Scientist: How does a nanobody grip a surface that mixes greasy side chains with charged and polar groups, when burying the former is favorable but burying the latter without partners is costly? The target is a bacterial ASCH domain-containing protein.

Target sequence: MTMKYSVPTLVVNIKQQFFAAILAQPRRKFIEYRDLTDYWETRLAKVGKPPFNLRLLNGMTPPVPEATVRVTKVVRKKRSKTIELHLGKVLNVKHWDRKKECPKR

Starting nanobody, numbered sequentially rather than by an antibody scheme: QVQLQESGGGLVQAGGSLRLSCAKSGRTFGVLAVGWFRQAPGKEREFVAAIDWFDGITNYADSVKGRFTILRDKGMNTAYLQMNSLEPEDTAVYYCAAQELDSLLGEPVLFWGQGTQVTVSS

Structure prediction before any mutation:
């Protein structure tokens, strides 16, 4: 056995502007926001406590730009009804031109 | 696998409105997003709009922003495309698409409906 069990991964869709911001250099977006809802609580319960991976899909048009980013902390903000996913290392990027900040077609 | 049925197409005058529906059935639990694509005669199929099935995040092609609105009703397993201020250039077959991850490699794949014709006359 050469590989340990995979780190749990949460798959989400994301708008291009936020996708680009998460992958930007030198200054990246380090927090992704979701609504504090039963849907997201159920999704987060299945992946467990950080660290886990966030797999971001940018749209439906193949080849779909995607990135995988480590989530290092989850913070719930009850007053604003938001969940903060605190982002660490970018692990993988597909179908995306980081310099032009656009899909590779 | 998921099955998609479009409805609501037809003939409309320029400046008019139509609402397309896309009902999903069969094996629907794996659907991540639903969207609309269109294909005019002699042209490639192009993206129009998409909505994340669960959190409702939307994306639009630049050519339809401000005129088209994508909606979904989770209880009815149906997505809608509200098309306003229609132009003759919007004439096309409109296809509903559902995005899933394939079971073998986890790659995003699309499943397609049969299409519905929208014709915008001047």
């Amino acid at each position: 056995m050469t590989m340990k069990y995979s780190v749990p991964t949460l798959v989400v869709n994301i708008k291009q502007q936020f996708f680009a911001a998460i992958l930007a250099q030198p200054r990246r977006k380090f927090i992704e926001y979701r609504d504090l809802t039963d849907y997201w609580e159920t999704r987060l319960a299945k992946v467990g406590k950080p660290p886990f991976n966030l797999r971001l899909l940018n749209g439906m048009t193949p080849p779909v730009p995607e990135a995988t980013v480590r989530v290092t902390k989850v913070v719930r903000k009850k007053r604003s009804k938001t969940i903060e996913l605190h982002l660490g290392k970018v692990l993988n990027v597909k179908h995306w031109d980081r310099k032009k900040e656009c899909p590779k077609r | 696998q998921v099955q998609l049925q479009e409805s609501g197409g037809g003939l409309v005058q320029a400046g008019g409105s139509l609402r397309l529906s896309c009902a999903k059935s069969g094996r629907t639990f794996g659907v991540l997003a639903v969207g609309w694509f269109r294909q005019a005669p002699g042209k490639e199929r192009e993206f129009v709009a998409a909505i994340d099935w669960f959190d409702g995040i939307t994306n639009y092609a630049d050519s339809v922003k401000g005129r088209f609105t994508i909606l979904r009703d989770k209880g009815m397993n149906t997505a809608y495309l509200q098309m306003n201020s229609l132009e003759p250039e919007d004439t096309a077959v409109y296809y509903c698409a559902a995005q899933e991850l394939d079971s073998l490699l986890g790659e995003p794949v699309l499943f397609w409906g049969q299409g519905t014709q929208v014709t915008v006359s001047s």

Colleague: It needs matching shape and chemistry. Every structure and binding effect here is a computed estimate, not a measurement.

Scientist: Suppose the binder gets aspartate in place of Phe29, proline in place of Phe54 and lysine in place of Ala98. What happens to binding?

Colleague: Predicted binding increases. In CDR2, Phe54 rests against target Tyr39, whereas proline also reaches Trp40, to which binder Asp55 gains a hydrogen bond. Asp29 and Lys98 only graze the target. This design cannot separate the three mutations, and all carry forward as the running best.

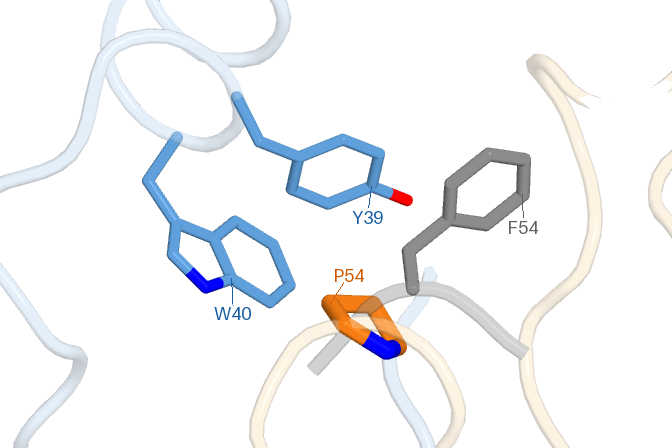
Proline in place of Phe54 near target Tyr39 and Trp40, with the old side chain gray, the new orange and target residues blue. In every panel, a dashed line is a polar contact in that particular model; some don't hold up in repeat predictions, and the text doesn't count them.

Scientist: Assume tryptophan in place of Pro54. Is binding predicted to drop?

Colleague: Yes, sharply. Tryptophan keeps the contact with target Tyr39 but not Trp40, and binder Asp55 loses its hydrogen bond to Trp40. The large ring may displace the loop.

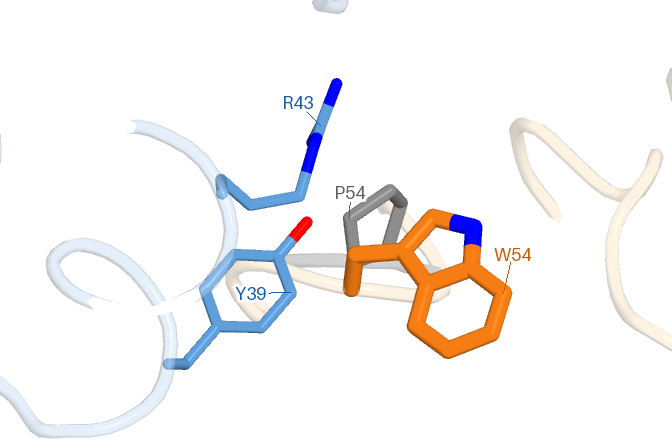
Tryptophan in place of Pro54, with target Tyr39 and Arg43.

Scientist: Would tryptophan in place of Glu107 bind any differently from the running best?

Colleague: Yes, far more weakly, by prediction. This CDR3 glutamate forms a salt bridge with target Arg55, which tryptophan merely brushes. New nonpolar contacts nearby apparently cannot make up for the charge pair.

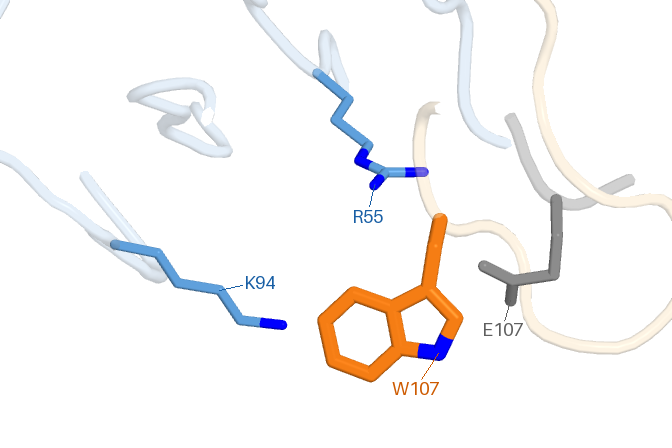
Tryptophan in place of Glu107, with target Arg55 and Lys94.

Scientist: What happens with isoleucine in place of Asp55?

Colleague: Predicted binding falls steeply. Isoleucine lies against target Tyr39 and Trp40 and removes a repulsion with target Asp35, but it cannot accept aspartate's hydrogen bond from Trp40. That bond seems to matter more.

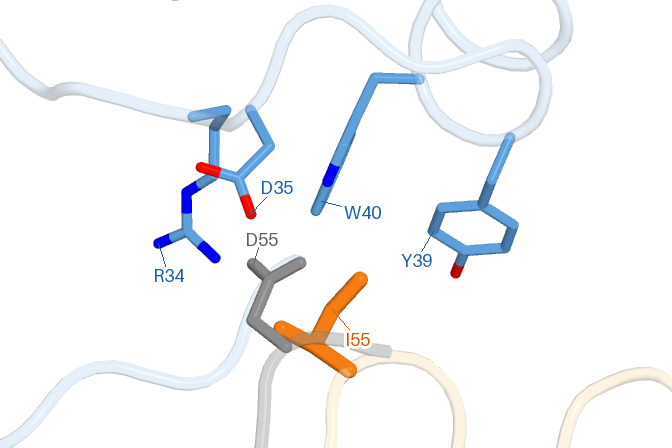
Isoleucine in place of Asp55, with target Arg34, Asp35, Tyr39 and Trp40.

Scientist: Assume asparagine in place of Leu32. Is binding expected to drop?

Colleague: Yes, greatly. This CDR1 leucine only skims target Val11, Arg43 and Leu57, yet with asparagine the binder cannot be placed reliably. A polar amide may suit that largely greasy patch poorly.

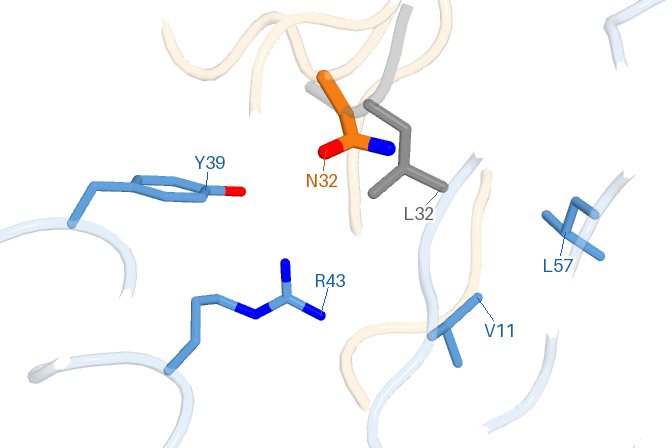
Asparagine in place of Leu32, overlaid on the earlier pose with target Val11, Arg43 and Leu57.

Scientist: Would leucine in place of Gly35 change binding?

Colleague: Yes, it is predicted to be much weaker. Either residue just grazes target Met60, but with leucine, binder Phe37 leaves Met60 and binder Gln99 loses its hydrogen bonds to target Asn13 and Gly59. The added bulk probably disturbs these neighbors.

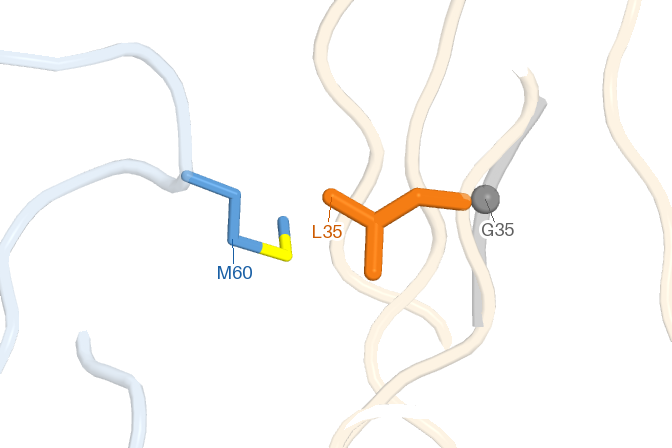
Leucine in place of Gly35, with target Met60.

Scientist: What does arginine in place of Leu32 do to binding?

Colleague: Modelled binding decreases greatly. No dependable arrangement emerges, so I can only infer that a long cation is unwelcome where leucine approaches target Arg43 and nonpolar Val11.

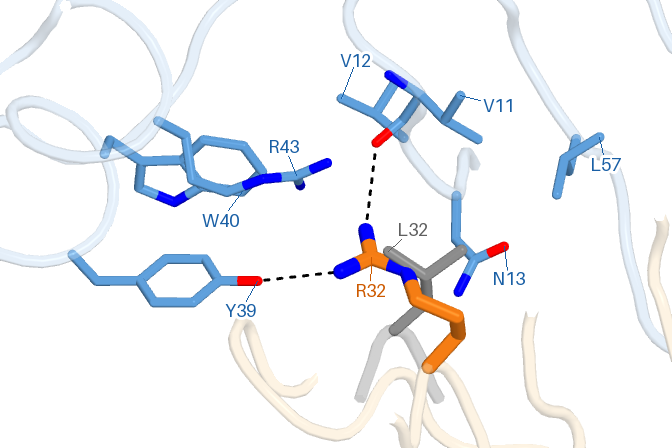
Arginine in place of Leu32, with target Val11, Asn13, Arg43 and Leu57.

Scientist: Assume phenylalanine returns in place of Pro54. Is a drop predicted?

Colleague: Yes, a large one. The ring meets target Tyr39 but misses Trp40. Since binder Asp29 and Lys98 remain, this isolates proline's advantage over the original residue.

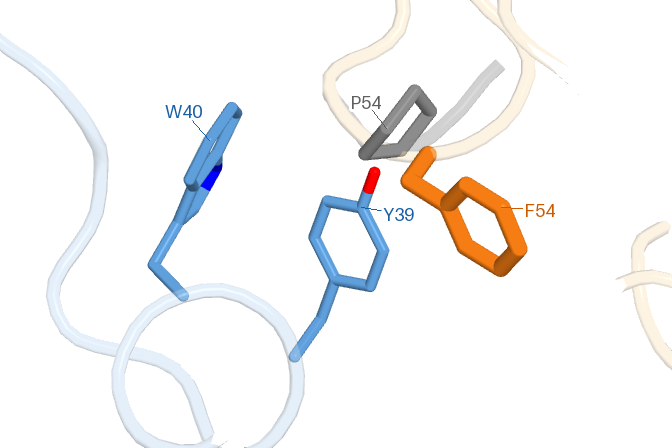
Phenylalanine in place of Pro54, with target Tyr39 and Trp40.

Scientist: Would isoleucine in place of Leu32 make any difference?

Colleague: Yes, computed binding is far weaker. Isoleucine settles against target Asn13, whereas leucine lightly touches Val11, Arg43 and Leu57. The contacts don't explain so large a loss, though it suggests that shape matters beyond greasiness.

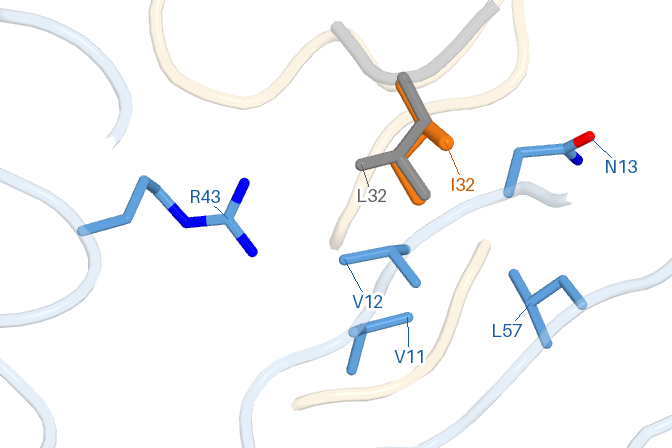
Isoleucine in place of Leu32, with target Val11, Asn13, Arg43 and Leu57.

Scientist: Take valine in place of Pro54, glutamate in place of Asp55 and tryptophan in place of Leu110. What happens?

Colleague: Predicted binding decreases. Val54 keeps both aromatic contacts, and Glu55 keeps the bond to target Trp40 while adding a salt bridge to Arg34. However, Trp110 loses leucine's contact with target Pro62, the binder shifts, and its Ala33 and Phe37 come off target Met60. No single mutation can be blamed.

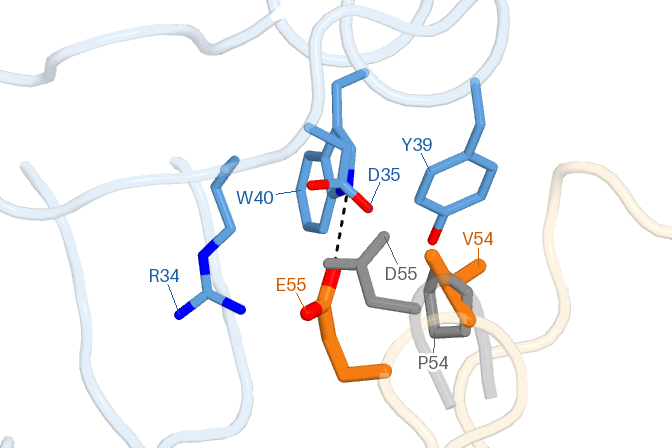
Glutamate in place of Asp55 and valine in place of Pro54, with target Arg34, Asp35, Tyr39 and Trp40.

Scientist: Assume glycine in place of Gln99. Does predicted binding fall?

Colleague: Yes, a long way. This CDR3 glutamine hydrogen-bonds to target Asn13 and the Gly59 backbone while lying against Met60. Glycine has no side chain for those jobs, and the binder's placement becomes uncertain.

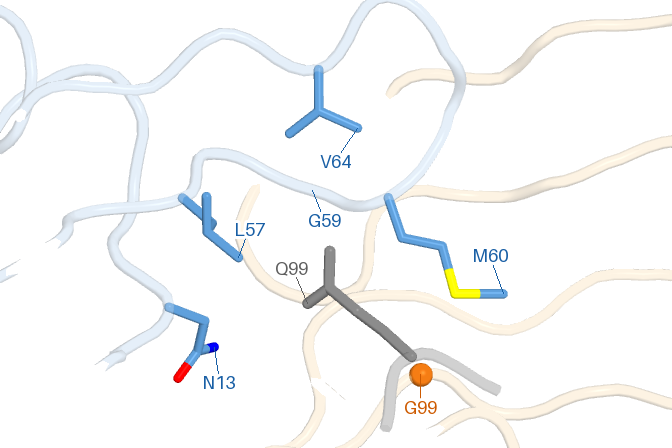
Glycine in place of Gln99, with target Asn13, Gly59 and Met60.

Scientist: Would leucine in place of Pro54 bind differently from the running best?

Colleague: Yes, much more weakly in the prediction, with no trustworthy pose. Leucine may be too bulky for proline's spot beside target Tyr39 and Trp40.

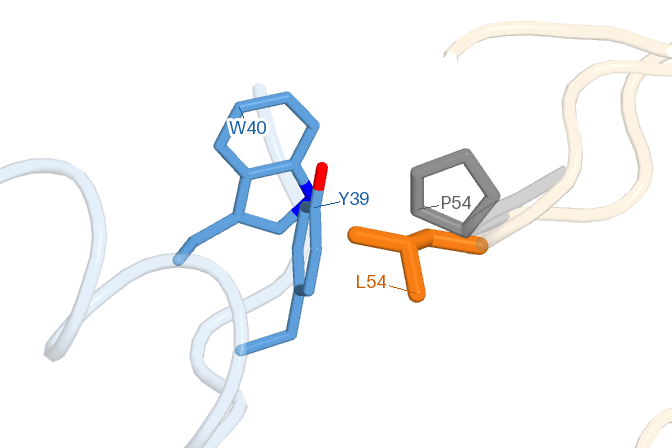
Leucine in place of Pro54, overlaid on the earlier pose with target Tyr39 and Trp40.

Scientist: What follows from phenylalanine in place of Pro108?

Colleague: Binding is expected to decrease. This CDR3 proline sits against target Arg55 and Leu57, and phenylalanine trades Arg55 for Val64. Losing that contact, or proline's restraint on the loop, may be the cost.

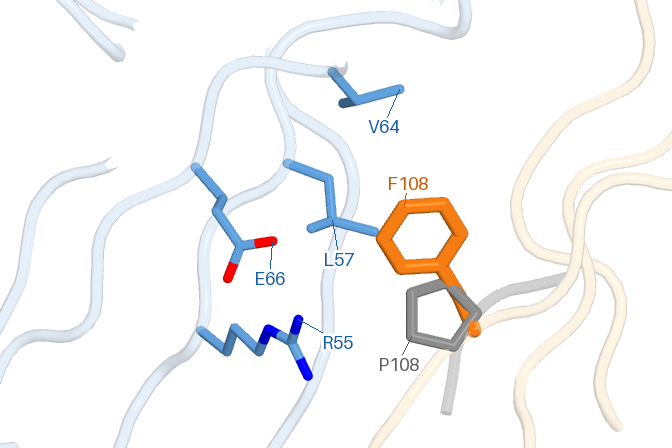
Phenylalanine in place of Pro108, with target Arg55, Leu57 and Val64.

Scientist: Assume threonine in place of Pro54. Is binding predicted to weaken?

Colleague: Yes, severely, and there is no reliable complex to inspect. Threonine is modest in size, so bulk alone seems an incomplete explanation. Its branched side chain may favor a different backbone shape.

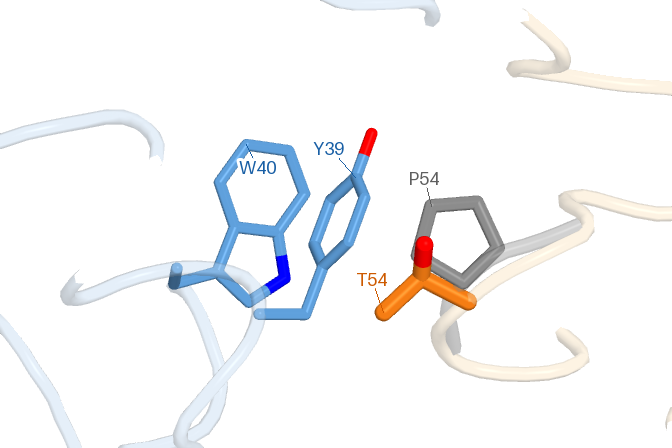
Threonine in place of Pro54, overlaid on the earlier pose with target Tyr39 and Trp40.

Scientist: Would glycine in place of Pro54 alter binding?

Colleague: Yes, it is predicted to be stronger, making this the running best. Glycine itself only brushes target Tyr39 and Trp40, but binder Val31 gains a backbone hydrogen bond to Tyr39, Ala33 meets target Asn13, and Asp55 meets target Arg34. Glycine and proline both suit tight turns, and glycine may let neighboring residues settle closer.

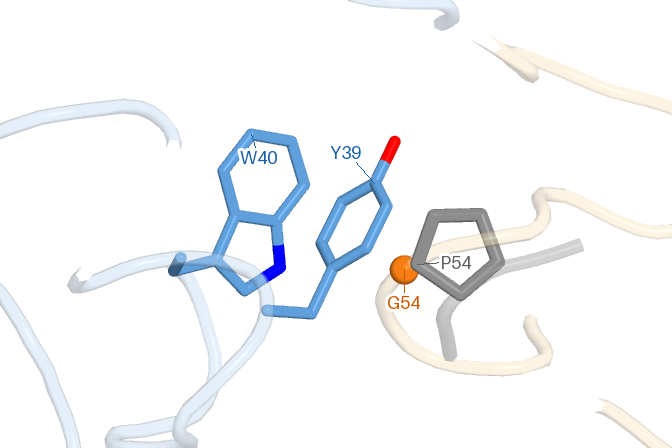
Glycine in place of Pro54, with target Tyr39 and Trp40.

Scientist: Consider leucine in place of Ala50, valine in place of Trp53 and valine in place of Leu110. What happens?

Colleague: Predicted binding stays about level. Leu50 adds contact with target Gly59 and Met60, Val53 presses more firmly on Tyr39, and position 110 moves from target Pro62 to Met60. Binder Ala33 loses Met60. Gains and losses may cancel, and these mutations are not kept.

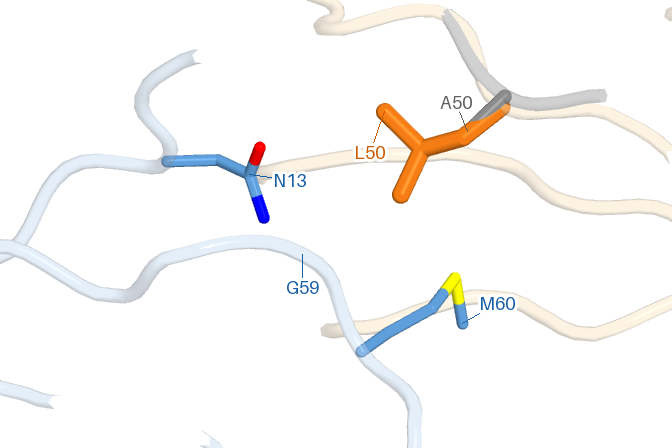
Leucine in place of Ala50, with target Asn13, Gly59 and Met60.

Scientist: Assume phenylalanine in place of Asp55. Is a drop expected?

Colleague: Yes, a steep one. Aspartate now hydrogen-bonds to both target Trp40 and the Asp35 backbone. Phenylalanine lies along target Tyr33, Arg34 and Asp35 but makes neither bond, again suggesting that this position needs an acceptor.

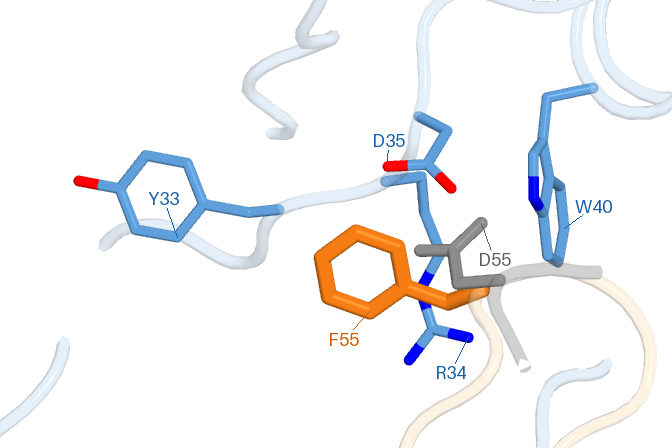
Phenylalanine in place of Asp55, with target Tyr33, Arg34, Asp35 and Trp40.

Scientist: Would alanine in place of Gln99 bind any differently?

Colleague: Yes, far more weakly, as modelled. Alanine loses the hydrogen bonds to target Asn13 and Gly59 and scarcely reaches Met60. As with glycine here, the missing reach and amide are the likely cause.

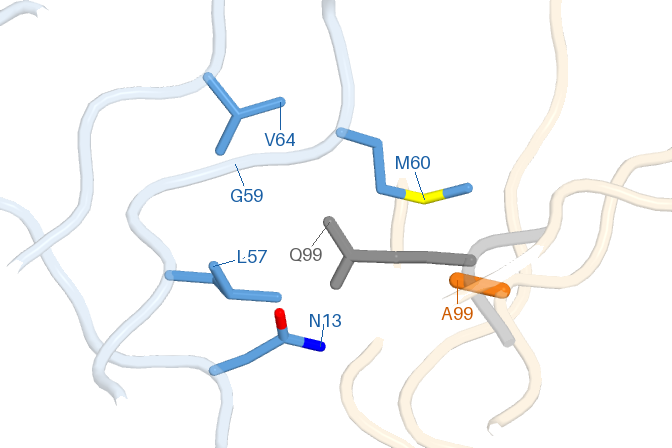
Alanine in place of Gln99, with target Asn13, Gly59 and Met60.

Scientist: What happens with lysine in place of Ala97?

Colleague: Predicted binding increases, and this becomes the running best. Alanine hardly reaches target Met60, whereas lysine lies against it and hydrogen-bonds to its backbone, as suits a long hydrocarbon stem tipped with a donor. Binder Ala33 loses Met60, but binder Leu104 and Leu105 gain contact with target Lys46, and Leu105 with Val47 too.

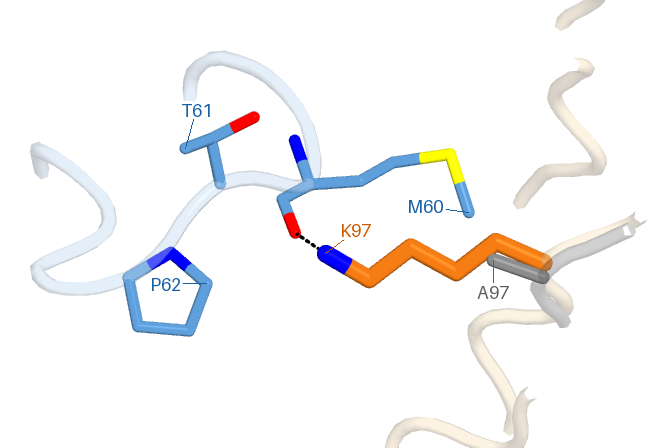
Lysine in place of Ala97, with target Met60, Thr61 and Pro62.

Scientist: Which design is best overall?

Colleague: The one carrying Asp29, Gly54, Lys97 and Lys98. It is predicted to bind far better than the start, with a confidently modelled interface.

Its sequence is: QVQLQESGGGLVQAGGSLRLSCAKSGRTDGVLAVGWFRQAPGKEREFVAAIDWGDGITNYADSVKGRFTILRDKGMNTAYLQMNSLEPEDTAVYYCKKQELDSLLGEPVLFWGQGTQVTVSS

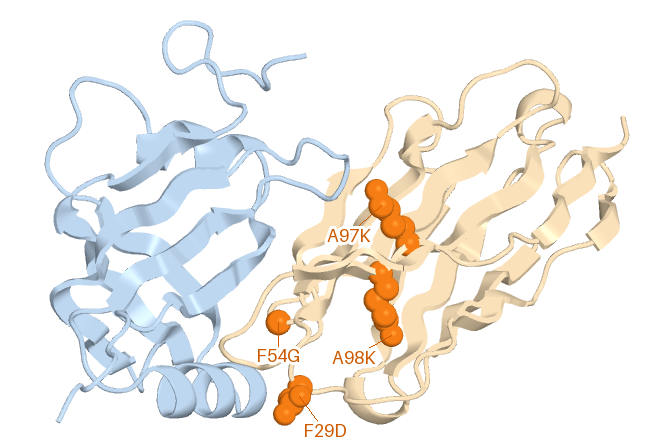
The final complex, with the target pale blue, the binder pale orange and side chains that differ from the start as orange spheres.

Scientist: So what does this target want from a binder?

Colleague: The predictions favor well-placed polar groups amid nonpolar contacts. Around target Met60, they favor long hydrogen-bonding side chains, the binder's Lys97 and Gln99. They also favor an acceptor, binder Asp55, facing target Trp40 and the Asp35 backbone, and an acid, binder Glu107, facing target Arg55. The binder's Pro108 and CDR3 leucines supply much of the surrounding packing.

At binder position 54, glycine does best and proline next, while position 32 prefers leucine even to its isomer. The changes to avoid, by these predictions, are bulky or branched side chains at 54, bulk at 35, shortening Gln99, and trading the binder's paired acids for greasy residues.